Biochemist: The target is a co-chaperone DjlA N-terminal domain-containing protein from Bacteroidales: MEELTHDAKIAVLRILNDIINADNIVKDIEVENMNEIARSFELADNYMDEVNNLVTLQALSIVRALSIDLKEKIAQMMGKMIVIDEDINYNEVKLYNAVCESCNIERDFNVEDYPGLTFSGPFVNPEDLMNII

The starting binder is an antibody Fv: VH: QVQLVQSGAEVKKPGASVKVSCKASGYTFLKYSINWVRQAPGQGLEWMGDIFPLIGLTQYDKKFQGRVTMTRDTSISTAYMELSRLRSDDTAVYYCARFGGQRRRGEKEYVWGQGTTVTVSS VL: DIQMTQSPSFLSASVGDRVTITCRASQGIRDYLAWYQQKPEKAPKRLIYAADNLVSGVPSRFSGSGSGTEFTLTISSLQPEDFATYYCQQLGYVPWTFGQGTKLEIK

The predicted pose of the binder on its target:
Amino acid sequence: MEELTHDAKIAVLRILNDIINADNIVKDIEVENMNEIARSFELADNYMDEVNNLVTLQALSIVRALSIDLKEKIAQMMGKMIVIDEDINYNEVKLYNAVCESCNIERDFNVEDYPGLTFSGPFVNPEDLMNII
Amino acid sequence: QVQLVQSGAEVKKPGASVKVSCKASGYTFLKYSINWVRQAPGQGLEWMGDIFPLIGLTQYDKKFQGRVTMTRDTSISTAYMELSRLRSDDTAVYYCARFGGQRRRGEKEYVWGQGTTVTVSS
Amino acid sequence: DIQMTQSPSFLSASVGDRVTITCRASQGIRDYLAWYQQKPEKAPKRLIYAADNLVSGVPSRFSGSGSGTEFTLTISSLQPEDFATYYCQQLGYVPWTFGQGTKLEIK
């Protein structure tokens, strides 16, 4: 695997943080997943200081410059964050799609891969969500 | 029906600027980037740049950096491409296009505008 | 920048022929390649996406193959309406470069 630079690690975590805050409801399991990723990146416990100081547009610019292989891994990480609380939030999916479009990342999230999960937010049925994805 | 409709043909003198519009309909304008591609008479296709309407994020081919500006007006679902300091070799048909969203899991709506002929003559 | 080189640049063929056009990328692009057909005074029409997926409504005589750096568009039995210019486009890395084109003419 190609190794992420420090700046790229912080950029990935900034984008994930934006996703979990998409509807202003942050769940403990999402925060725990953030911390697990930060540990795997070998970041300090106070990594959120750097994450909060990085502007979203700067984070997108950093990720956009990465290789296809790294971008695919990042898309998988975003997809995992969306489904980790067993409830697919439509605002998080919209932000996932916006990040992918901004960073030239091939979208790999498909709601049909998760038939046992529920949906929340303004789109209450899967057909509306398919128009987003 | 997904559609991109461009502004009409333009005739310009060298040194002037041209601004081509591209109005989108039949899909969520904010969701997909609009690309600009040109084609000189008898020549191939040349990608110029794109804009992601949601945040106004642009990317330009270095060949056009400094002369091209891509903008959008989200209230009327319209993208714009402006090319300044025109030269005779900028004579071309200019297209806006949506290259299809993300591609691996099937095709979403993809479309090209009808093209806008820009003639630069001295 | 990724350079896309098509060959041949010019091809003369008869109705019913099997035609093959190649496109070579200067570096690996996985399967991030599209094929287009363009007729005079018309916008390009996409035939193939993701190297080998046929766009809905495109005749089954068209097919694509390849990955990495080398890609092929094949027309299995050429029809009169297939005489056009064909372009590949890579969509792996910005700028989204096109090949120089292959003009297919009737023999």
């Amino acid at each position: 695997m190609e190794e992420l630079t420090h700046d790229a690690k912080i950029a990935v975590l900034r984008i994930l943080n934006d996703i979990i805050n998409a509807d202003n409801i942050v769940k403990d399991i999402e925060v725990e997943n953030m911390n697990e990723i930060a540990r795997s990146f070998e970041l300090a416990d106070n990594y959120m200081d750097e994450v909060n100081n990085l502007v979203t547009l700067q984070a997108l610019s950093i990720v956009r410059a990465l290789s296809i292989d790294l971008k695919e891994k990042i898309a998988q990480m975003m997809g995992k964050m969306i489904v980790i609380d067993e409830d697919i939030n439509y605002n998080e999916v919209k932000l996932y799609n916006a990040v992918c479009e901004s960073c030239n990342i091939e979208r790999d999230f498909n709601v049909e891969d998760y038939p046992g999960l529920t949906f929340s937010g303004p789109f209450v049925n899967p057909e509306d969500l398919m128009n987003i994805i | 029906q997904v559609q991109l409709v461009q502004s009409g043909a333009e005739v310009k003198k060298p040194g002037a600027s041209v601004k081509v519009s591209c109005k989108a309909s039949g899909y969520t304008f904010l969701k997909y980037s609009i690309n600009w591609v040109r084609q000189a008479p008898g020549q191939g296709l040349e990608w110029m740049g794109d804009i992601f309407p949601l945040i106004g994020l642009t990317q330009y081919d270095k060949k056009f950096q400094g002369r091209v500006t891509m903008t959008r007006d989200t209230s009327i679902s319209t993208a714009y491409m402006e090319l300044s300091r025109l030269r005779s070799d900028d004579t071309a048909v200019y297209y806006c296009a949506r290259f299809g969203g993300q591609r691996r899991r099937g095709e979403k709506e993809y479309v090209w505008g009808q093209g806008t002929t820009v003639t630069v003559s001295s | 920048d990724i350079q896309m080189t098509q060959s041949p640049s010019f091809l003369s063929a008869s109705v019913g022929d099997r035609v093959t056009i190649t496109c070579r990328a200067s570096q690996g692009i996985r399967d991030y390649l599209a094929w287009y057909q363009q007729k005079p005074e018309k916008a390009p029409k996409r035939l193939i996406y993701a190297a080998d997926n046929l766009v809905s409504g495109v005749p089954s005589r068209f097919s694509g193959s390849g990955s990495g750096t080398e890609f092929t568009l094949t027309i299995s039995s050429l029809q009169p309406e297939d005489f056009a210019t064909y372009y590949c486009q890579q969509l792996g890395y910005v700028p989204w470069t096109f090949g120089q084109g292959t003009k297919l003419e009737i023999k």

Where do they meet?

Structural biologist: On a largely helical surface and its adjoining loops. Every structure and effect here is a model's prediction, plausible but unverified. H: and L: mark the antibody's heavy and light chains, each numbered sequentially; unprefixed residues are the target's. The heavy chain covers Arg64, Ala98, Glu101, Ser102 and Glu106, while the light chain meets Ile68, Asp69, Glu72 and Asn104.

Biochemist: What does L:V94D do? That CDR-L3 valine only grazes Asn104.

Structural biologist: Predicted affinity rises, and this variant becomes the reference, the design that later swaps build on and are compared with. L:Asp94 forms a salt bridge with Arg64. The pose shifts, H:Asp50 also pairs with Arg64, and H:Leu57 leaves Ser102. Placing carboxylates around the positive arginine probably explains the gain.

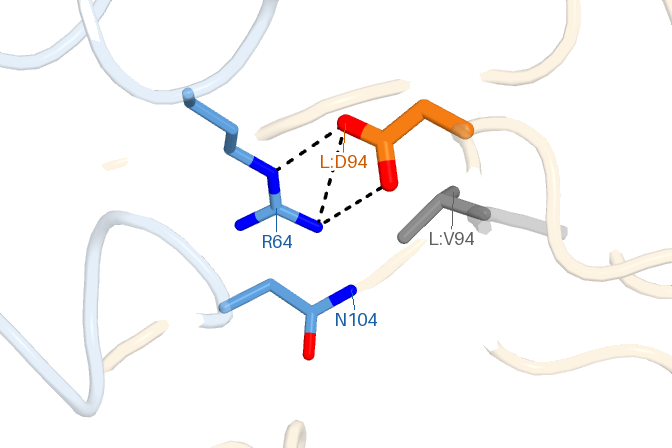
L:V94D beside Arg64 and Asn104, with the old side chain gray, the new one orange and target residues blue. The close-ups each come from a single predicted structure, whose polar contacts are dashed; the text follows the consensus of the predictions, so the two can differ.

Biochemist: What about H:F52W, H:G101M and H:R104E together? H:Phe52 rests against Ala98, Glu101 and Ser102, H:Gly101 skims Glu101 and Ile105, and H:Arg104 meets Glu106 through packing and a backbone hydrogen bond.

Structural biologist: They are expected to hurt badly, and no reliable complex emerges. Tryptophan may be too large, and glutamate may repel Glu106, but their effects cannot be separated.

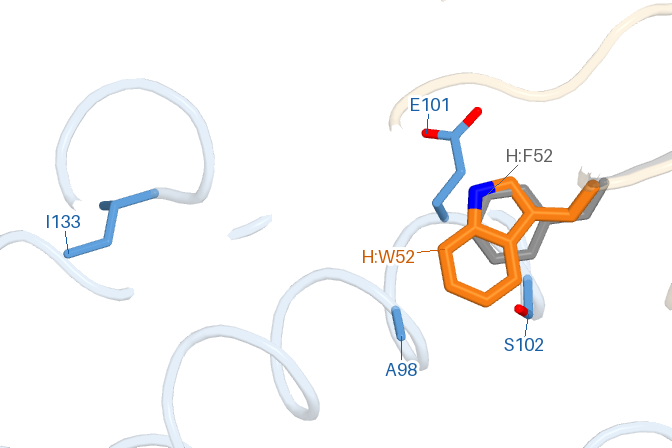
H:F52W with Ala98, Glu101, Ser102 and Ile133.

Biochemist: And L:G92S, where the CDR-L3 glycine brushes Ile68?

Structural biologist: Predicted affinity falls. Serine touches Ile68 just as lightly, so the contacts don't explain it. Perhaps the loop needs glycine's backbone freedom.

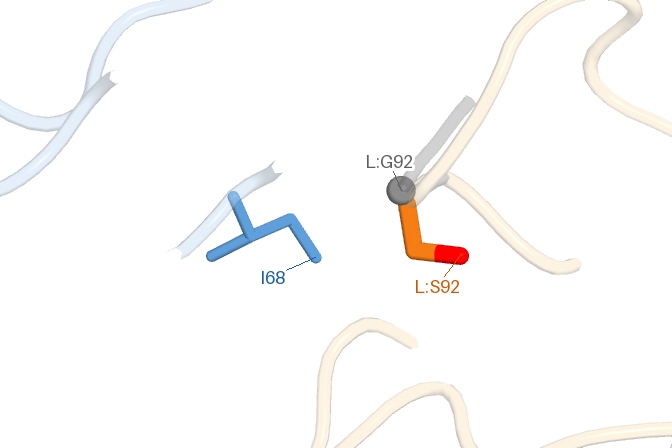
L:G92S next to Ile68.

Biochemist: How does H:G101S fare in CDR-H3, at the edge of Glu101 and Ile105?

Structural biologist: Predicted affinity is about level, so the reference keeps glycine. Serine grazes Glu101 and Arg107. Elsewhere H:Leu57 meets the target's Leu57 and H:Gln102 hydrogen-bonds to the Arg107 backbone, without evident benefit.

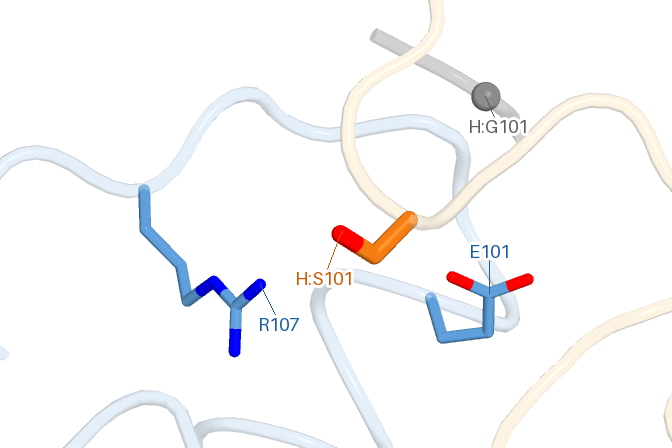
H:G101S near Glu101 and Arg107, with the old binder laid onto the new pose.

Biochemist: Take H:G101P, H:R103K and L:D94F. The glycine makes only those light contacts, H:Arg103 has a salt bridge and backbone hydrogen bond with Glu106, and L:Asp94 pairs with Arg64.

Structural biologist: Predicted affinity falls steeply, and the antibody's placement becomes uncertain. Phenylalanine cannot form the Arg64 salt bridge, a plausible cause, though proline might also distort CDR-H3 and lysine might engage Glu106 less well.

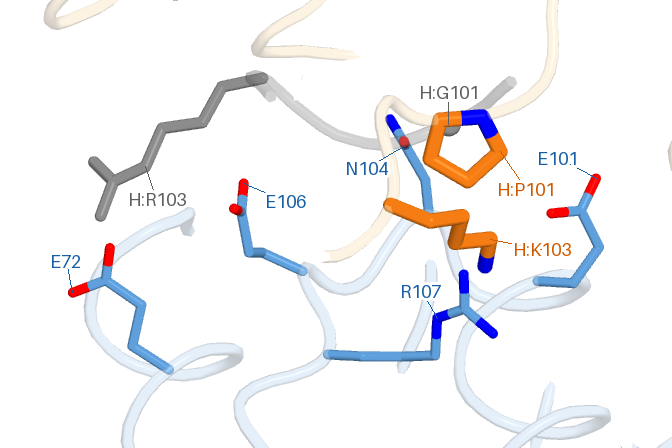
H:R103K and H:G101P near Glu101, Asn104 and Glu106, with the variant laid onto the earlier design's pose.

Biochemist: What of H:F99M? This CDR-H3 phenylalanine has no consistent target contact.

Structural biologist: It is expected to help, and joins the reference. Methionine makes no lasting contact either, and H:Arg105 approaches the like-charged Arg107, which hardly explains a gain. An indirect effect on the loop's shape is possible.

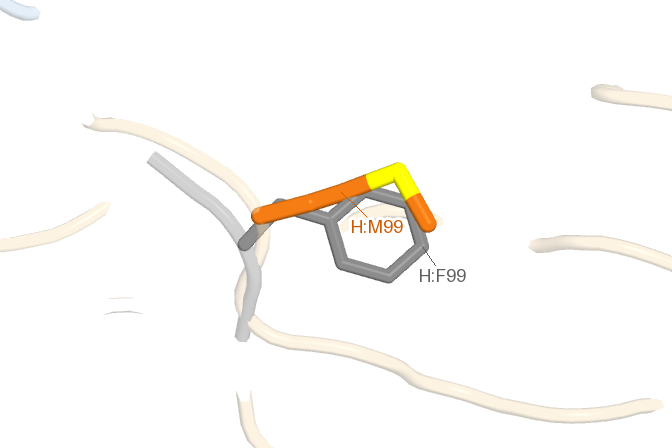
H:F99M, with no target residue close enough to draw.

Biochemist: Suppose we pair H:S33Y with H:I55A. The CDR-H1 serine hydrogen-bonds to Glu101, and the CDR-H2 isoleucine leans on the target's Leu57.

Structural biologist: That is expected to hurt severely, leaving no dependable pose. Tyrosine may crowd Glu101, while alanine offers Leu57 less hydrophobic surface. Either could be responsible.

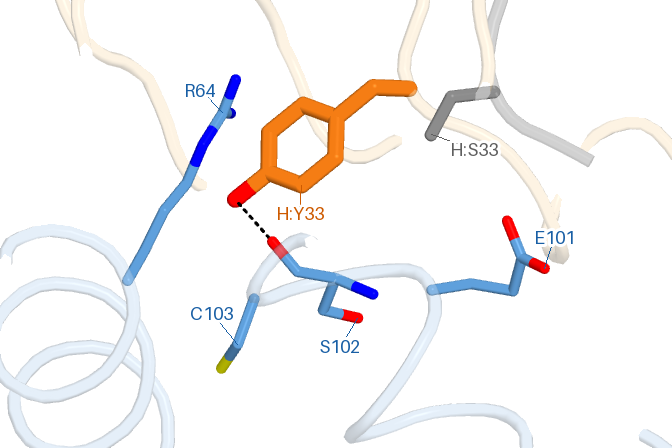
H:S33Y with Arg64, Glu101, Ser102 and Cys103.

Biochemist: And L:G92K? In this reference the glycine lightly touches Ile68, Lys71 and Asn104.

Structural biologist: Predicted affinity falls sharply, with no convincing arrangement of the complex. As with serine, losing glycine may strain the loop, and a positive charge near Lys71 could add repulsion.

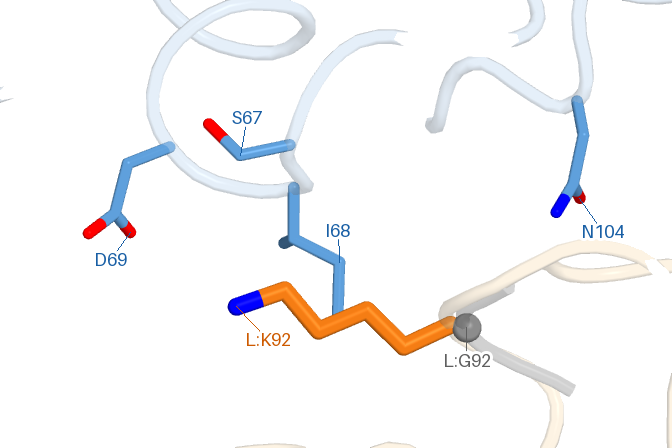
L:G92K near Ser67, Ile68, Asp69 and Asn104, with the variant laid onto the earlier design's pose.

Biochemist: Consider H:D50N, L:R30S and L:L91F. H:Asp50 pairs with Arg64, L:Arg30 lies against Ile68 while bridging to Asp69 and Glu72, and L:Leu91 has a backbone hydrogen bond to Asn104.

Structural biologist: This variant is expected to hurt greatly, and its contacts cannot be trusted. Neutral side chains at H:50 and L:30 give up salt bridges, which probably matters, although the bulkier L:Phe91 could contribute.

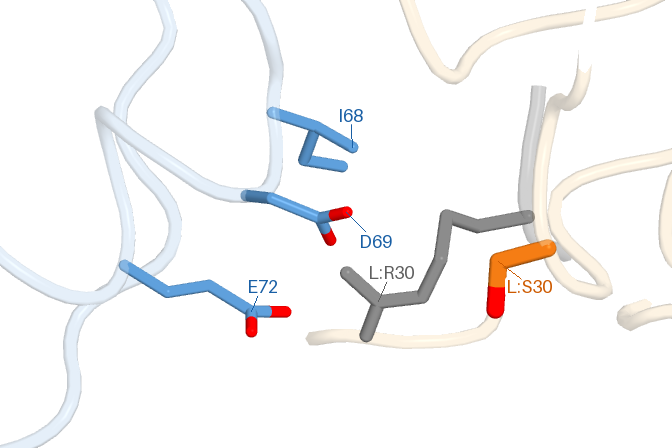
L:R30S with Ile68, Asp69 and Glu72.

Biochemist: What happens with H:L57F and H:G101T? The CDR-H2 leucine just reaches Leu60, Ser61 and Ser102, and the glycine now skims Glu106.

Structural biologist: Predicted affinity rises, and both swaps are kept. H:Phe57 settles against the target's Leu57, Leu60, Ser61 and Ser102, H:Thr101 against Asn104, and H:Ser33 against Glu101. H:Phe52 loses Ser102, and L:Leu91 its bond to Asn104. The broad ring seems to cover this partly hydrophobic patch better than leucine, but threonine may share the credit.

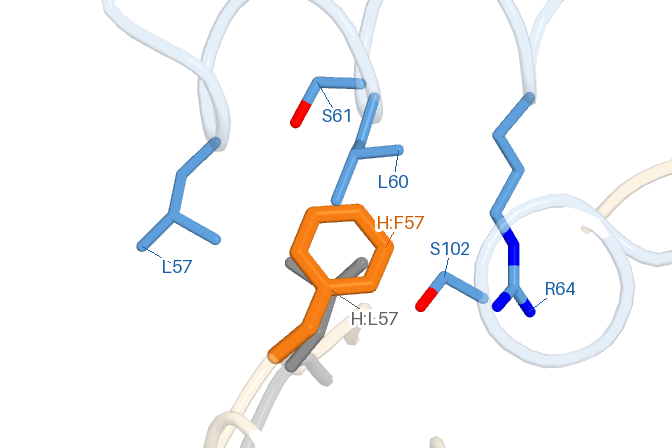
H:L57F with the target's Leu57, Leu60, Ser61, Arg64 and Ser102.

Biochemist: How about H:K31D, H:S33N and H:G100T? H:Lys31 grazes Glu101, H:Ser33 packs and hydrogen-bonds there, and H:Gly100 has no regular target partner.

Structural biologist: Together they are expected to help, and all enter the reference. H:Asp31 forms a salt bridge with Lys94. H:Asn33 stays against Glu101 and hydrogen-bonds to its backbone, while H:Thr100 brushes it. Packing also appears between H:Phe52 and Ser102, H:Ile55 and Leu57, and L:Tyr32 and Glu106. The charge reversal plausibly suits Lys94, and compact, polar asparagine may fit where tyrosine would crowd, though no swap is isolated.

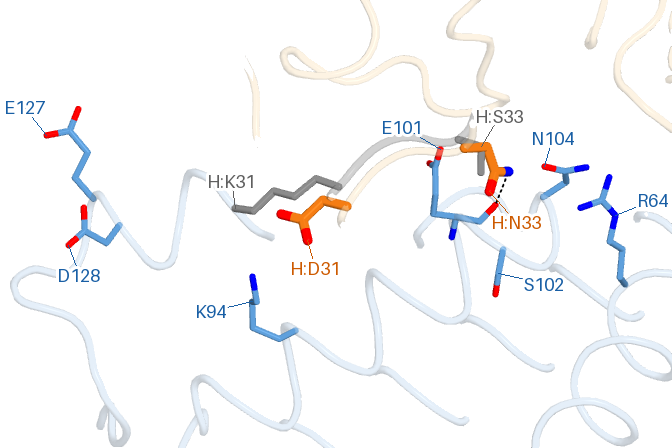
H:S33N and H:K31D with target residues including Lys94, Glu101 and Ser102.

Biochemist: Now H:F57Y, H:Q102N and H:R105F? H:Phe57 covers its patch, including Arg64. H:Gln102 lies against Glu106 and Arg107 and hydrogen-bonds to the backbones of Ile105 and Arg107. H:Arg105 scarcely reaches Met130.

Structural biologist: Predicted affinity falls. H:Tyr57 keeps the packing and hydrogen-bonds to Ser61, H:Phe105 meets Arg107, H:Leu54 meets Pro126, and L:Asp94 bonds to Asn104. However, H:Asn102 only grazes Glu106 and Arg107, and H:Ile55 loses Leu57. Asparagine may be too short to reach the target backbone, a loss that could outweigh the additions.

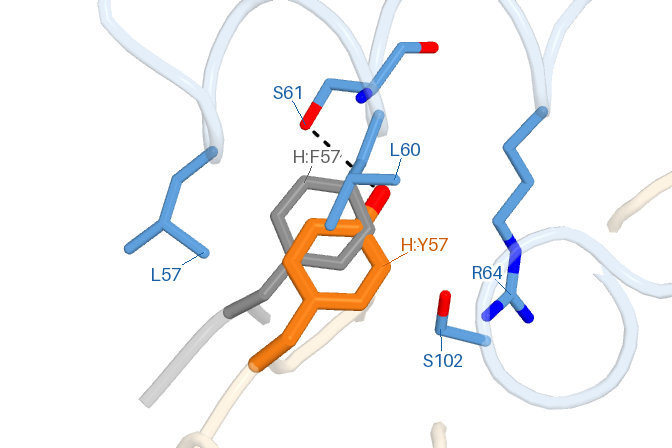
H:F57Y with the target's Leu57, Leu60, Ser61, Arg64 and Ser102.

Biochemist: What do H:Q59R, L:Y32H and L:Y93K do? H:Gln59 rests on Arg64. L:Tyr32 contacts Ile68 and Glu106, hydrogen-bonding to the latter. L:Tyr93 covers Ser67 and Ile68 and bonds to the Ile68 backbone.

Structural biologist: They are expected to hurt. H:Arg59 hydrogen-bonds to Ser61 but puts positive charge against Arg64, where L:Asp94 now also packs. L:His32 retains only Ile68, and L:Lys93 merely brushes Ala65. Repulsion and the lost tyrosine contacts are both likely costs.

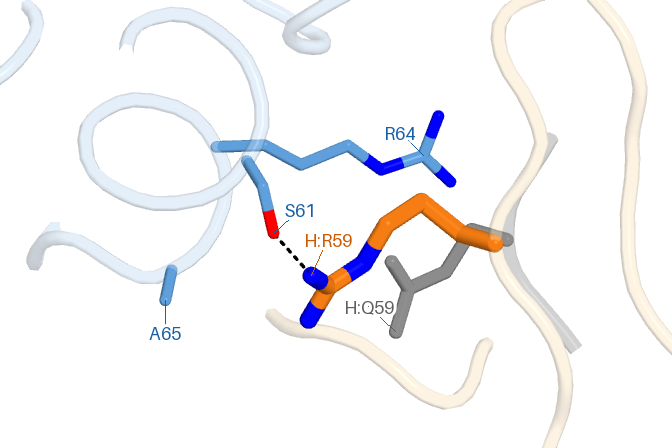
H:Q59R with Ser61, Arg64 and Ala65.

Biochemist: And L:I29L, in CDR-L1 on the fringe of Ile68?

Structural biologist: Predicted affinity is essentially unchanged, and the reference stands. Leucine makes the same faint contact, so this exchange of similar side chains probably matters little to the target.

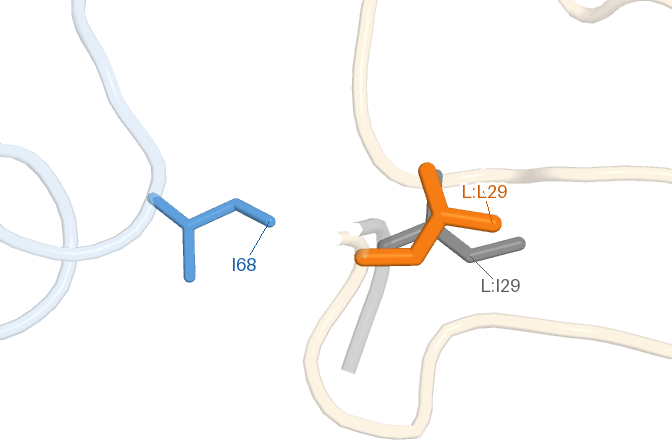
L:I29L next to Ile68.

Biochemist: What about H:F57L, H:Q102G and L:Y93D? These replace the ring on the Leu60 patch, the glutamine bonded to Ile105 and Arg107, and the tyrosine over Ser67 and Ile68.

Structural biologist: Predicted affinity falls a long way. H:Leu57 keeps only the target's Leu57 and Ser102, H:Gly102 skims Glu106, and L:Asp93 finds no stable partner. Glu106 also loses its H:Arg103 salt bridge and its contacts with L:Tyr32, which bonds to Glu72 instead. Shrinking these side chains together probably loosens several parts of the interface.

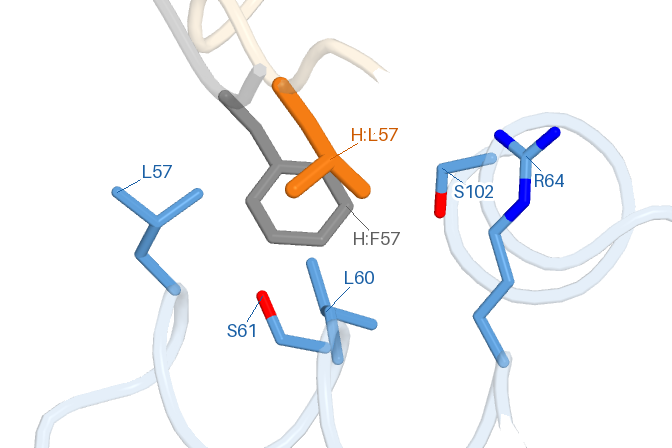
H:F57L with the target's Leu57, Leu60, Ser61, Arg64 and Ser102.

Biochemist: And L:G92Y, L:Y93L and L:W96H, all in CDR-L3? The glycine grazes Ile68, the tyrosine holds Ser67 and Ile68, and the tryptophan lies against Asn104.

Structural biologist: The combination is expected to hurt. L:Tyr92 gains packing against Ile68, but L:Leu93 only brushes Leu66, and L:His96 hardly reaches Arg64 and Asn104. L:Arg30 stops packing against Ile68, as does L:Tyr32 against Glu106. The added ring apparently cannot make up for losing the original aromatics and glycine.

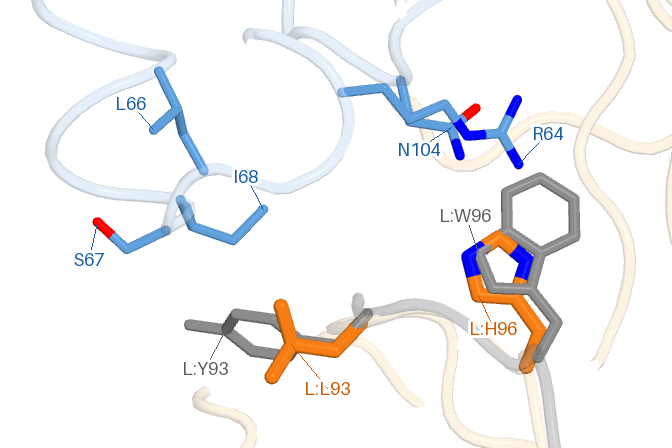
L:Y93L and L:W96H with Arg64, Leu66, Ser67, Ile68 and Asn104.

Biochemist: Which design comes out best overall?

Structural biologist: The one carrying H:K31D, H:S33N, H:L57F, H:F99M, H:G100T, H:G101T and L:V94D, with predicted affinity far above the start: VH: QVQLVQSGAEVKKPGASVKVSCKASGYTFLDYNINWVRQAPGQGLEWMGDIFPLIGFTQYDKKFQGRVTMTRDTSISTAYMELSRLRSDDTAVYYCARMTTQRRRGEKEYVWGQGTTVTVSS VL: DIQMTQSPSFLSASVGDRVTITCRASQGIRDYLAWYQQKPEKAPKRLIYAADNLVSGVPSRFSGSGSGTEFTLTISSLQPEDFATYYCQQLGYDPWTFGQGTKLEIK

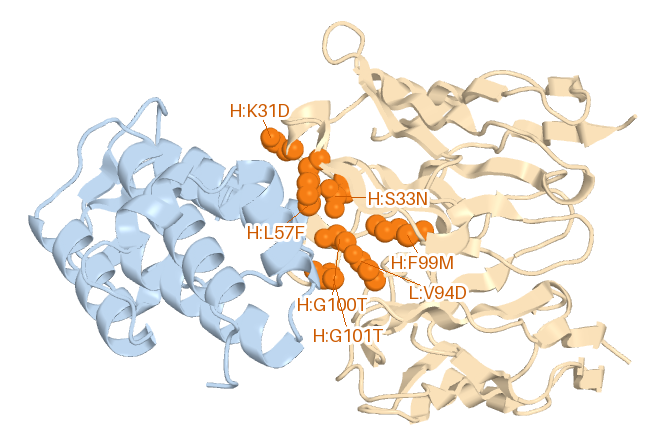
The whole final complex, with the target pale blue, the binder pale orange and side chains that differ from the start as orange spheres.

Biochemist: So what does this target want from a binder?

Structural biologist: The predictions favor locally matched charges: H:Asp50 and L:Asp94 at Arg64, H:Asp31 at Lys94, L:Arg30 at Asp69 and Glu72, and H:Arg103 at Glu106. They favor aromatic packing from H:Phe57 on the Leu57 and Leu60 patch, H:Phe52 by Ala98, L:Tyr32 and L:Tyr93 around Ile68, and L:Trp96 on Asn104. Polar side chains need suitable reach, compact at H:33 for Glu101 and glutamine-length at H:102 for the target backbone. Methionine is preferred at H:99, for reasons the contacts leave open.

They argue against replacing L:Gly92. Less certainly, because those swaps come in groups, they also discourage extra bulk at H:33 or H:52, positive charge beside Arg64, removing salt bridges and trimming the aromatic contacts.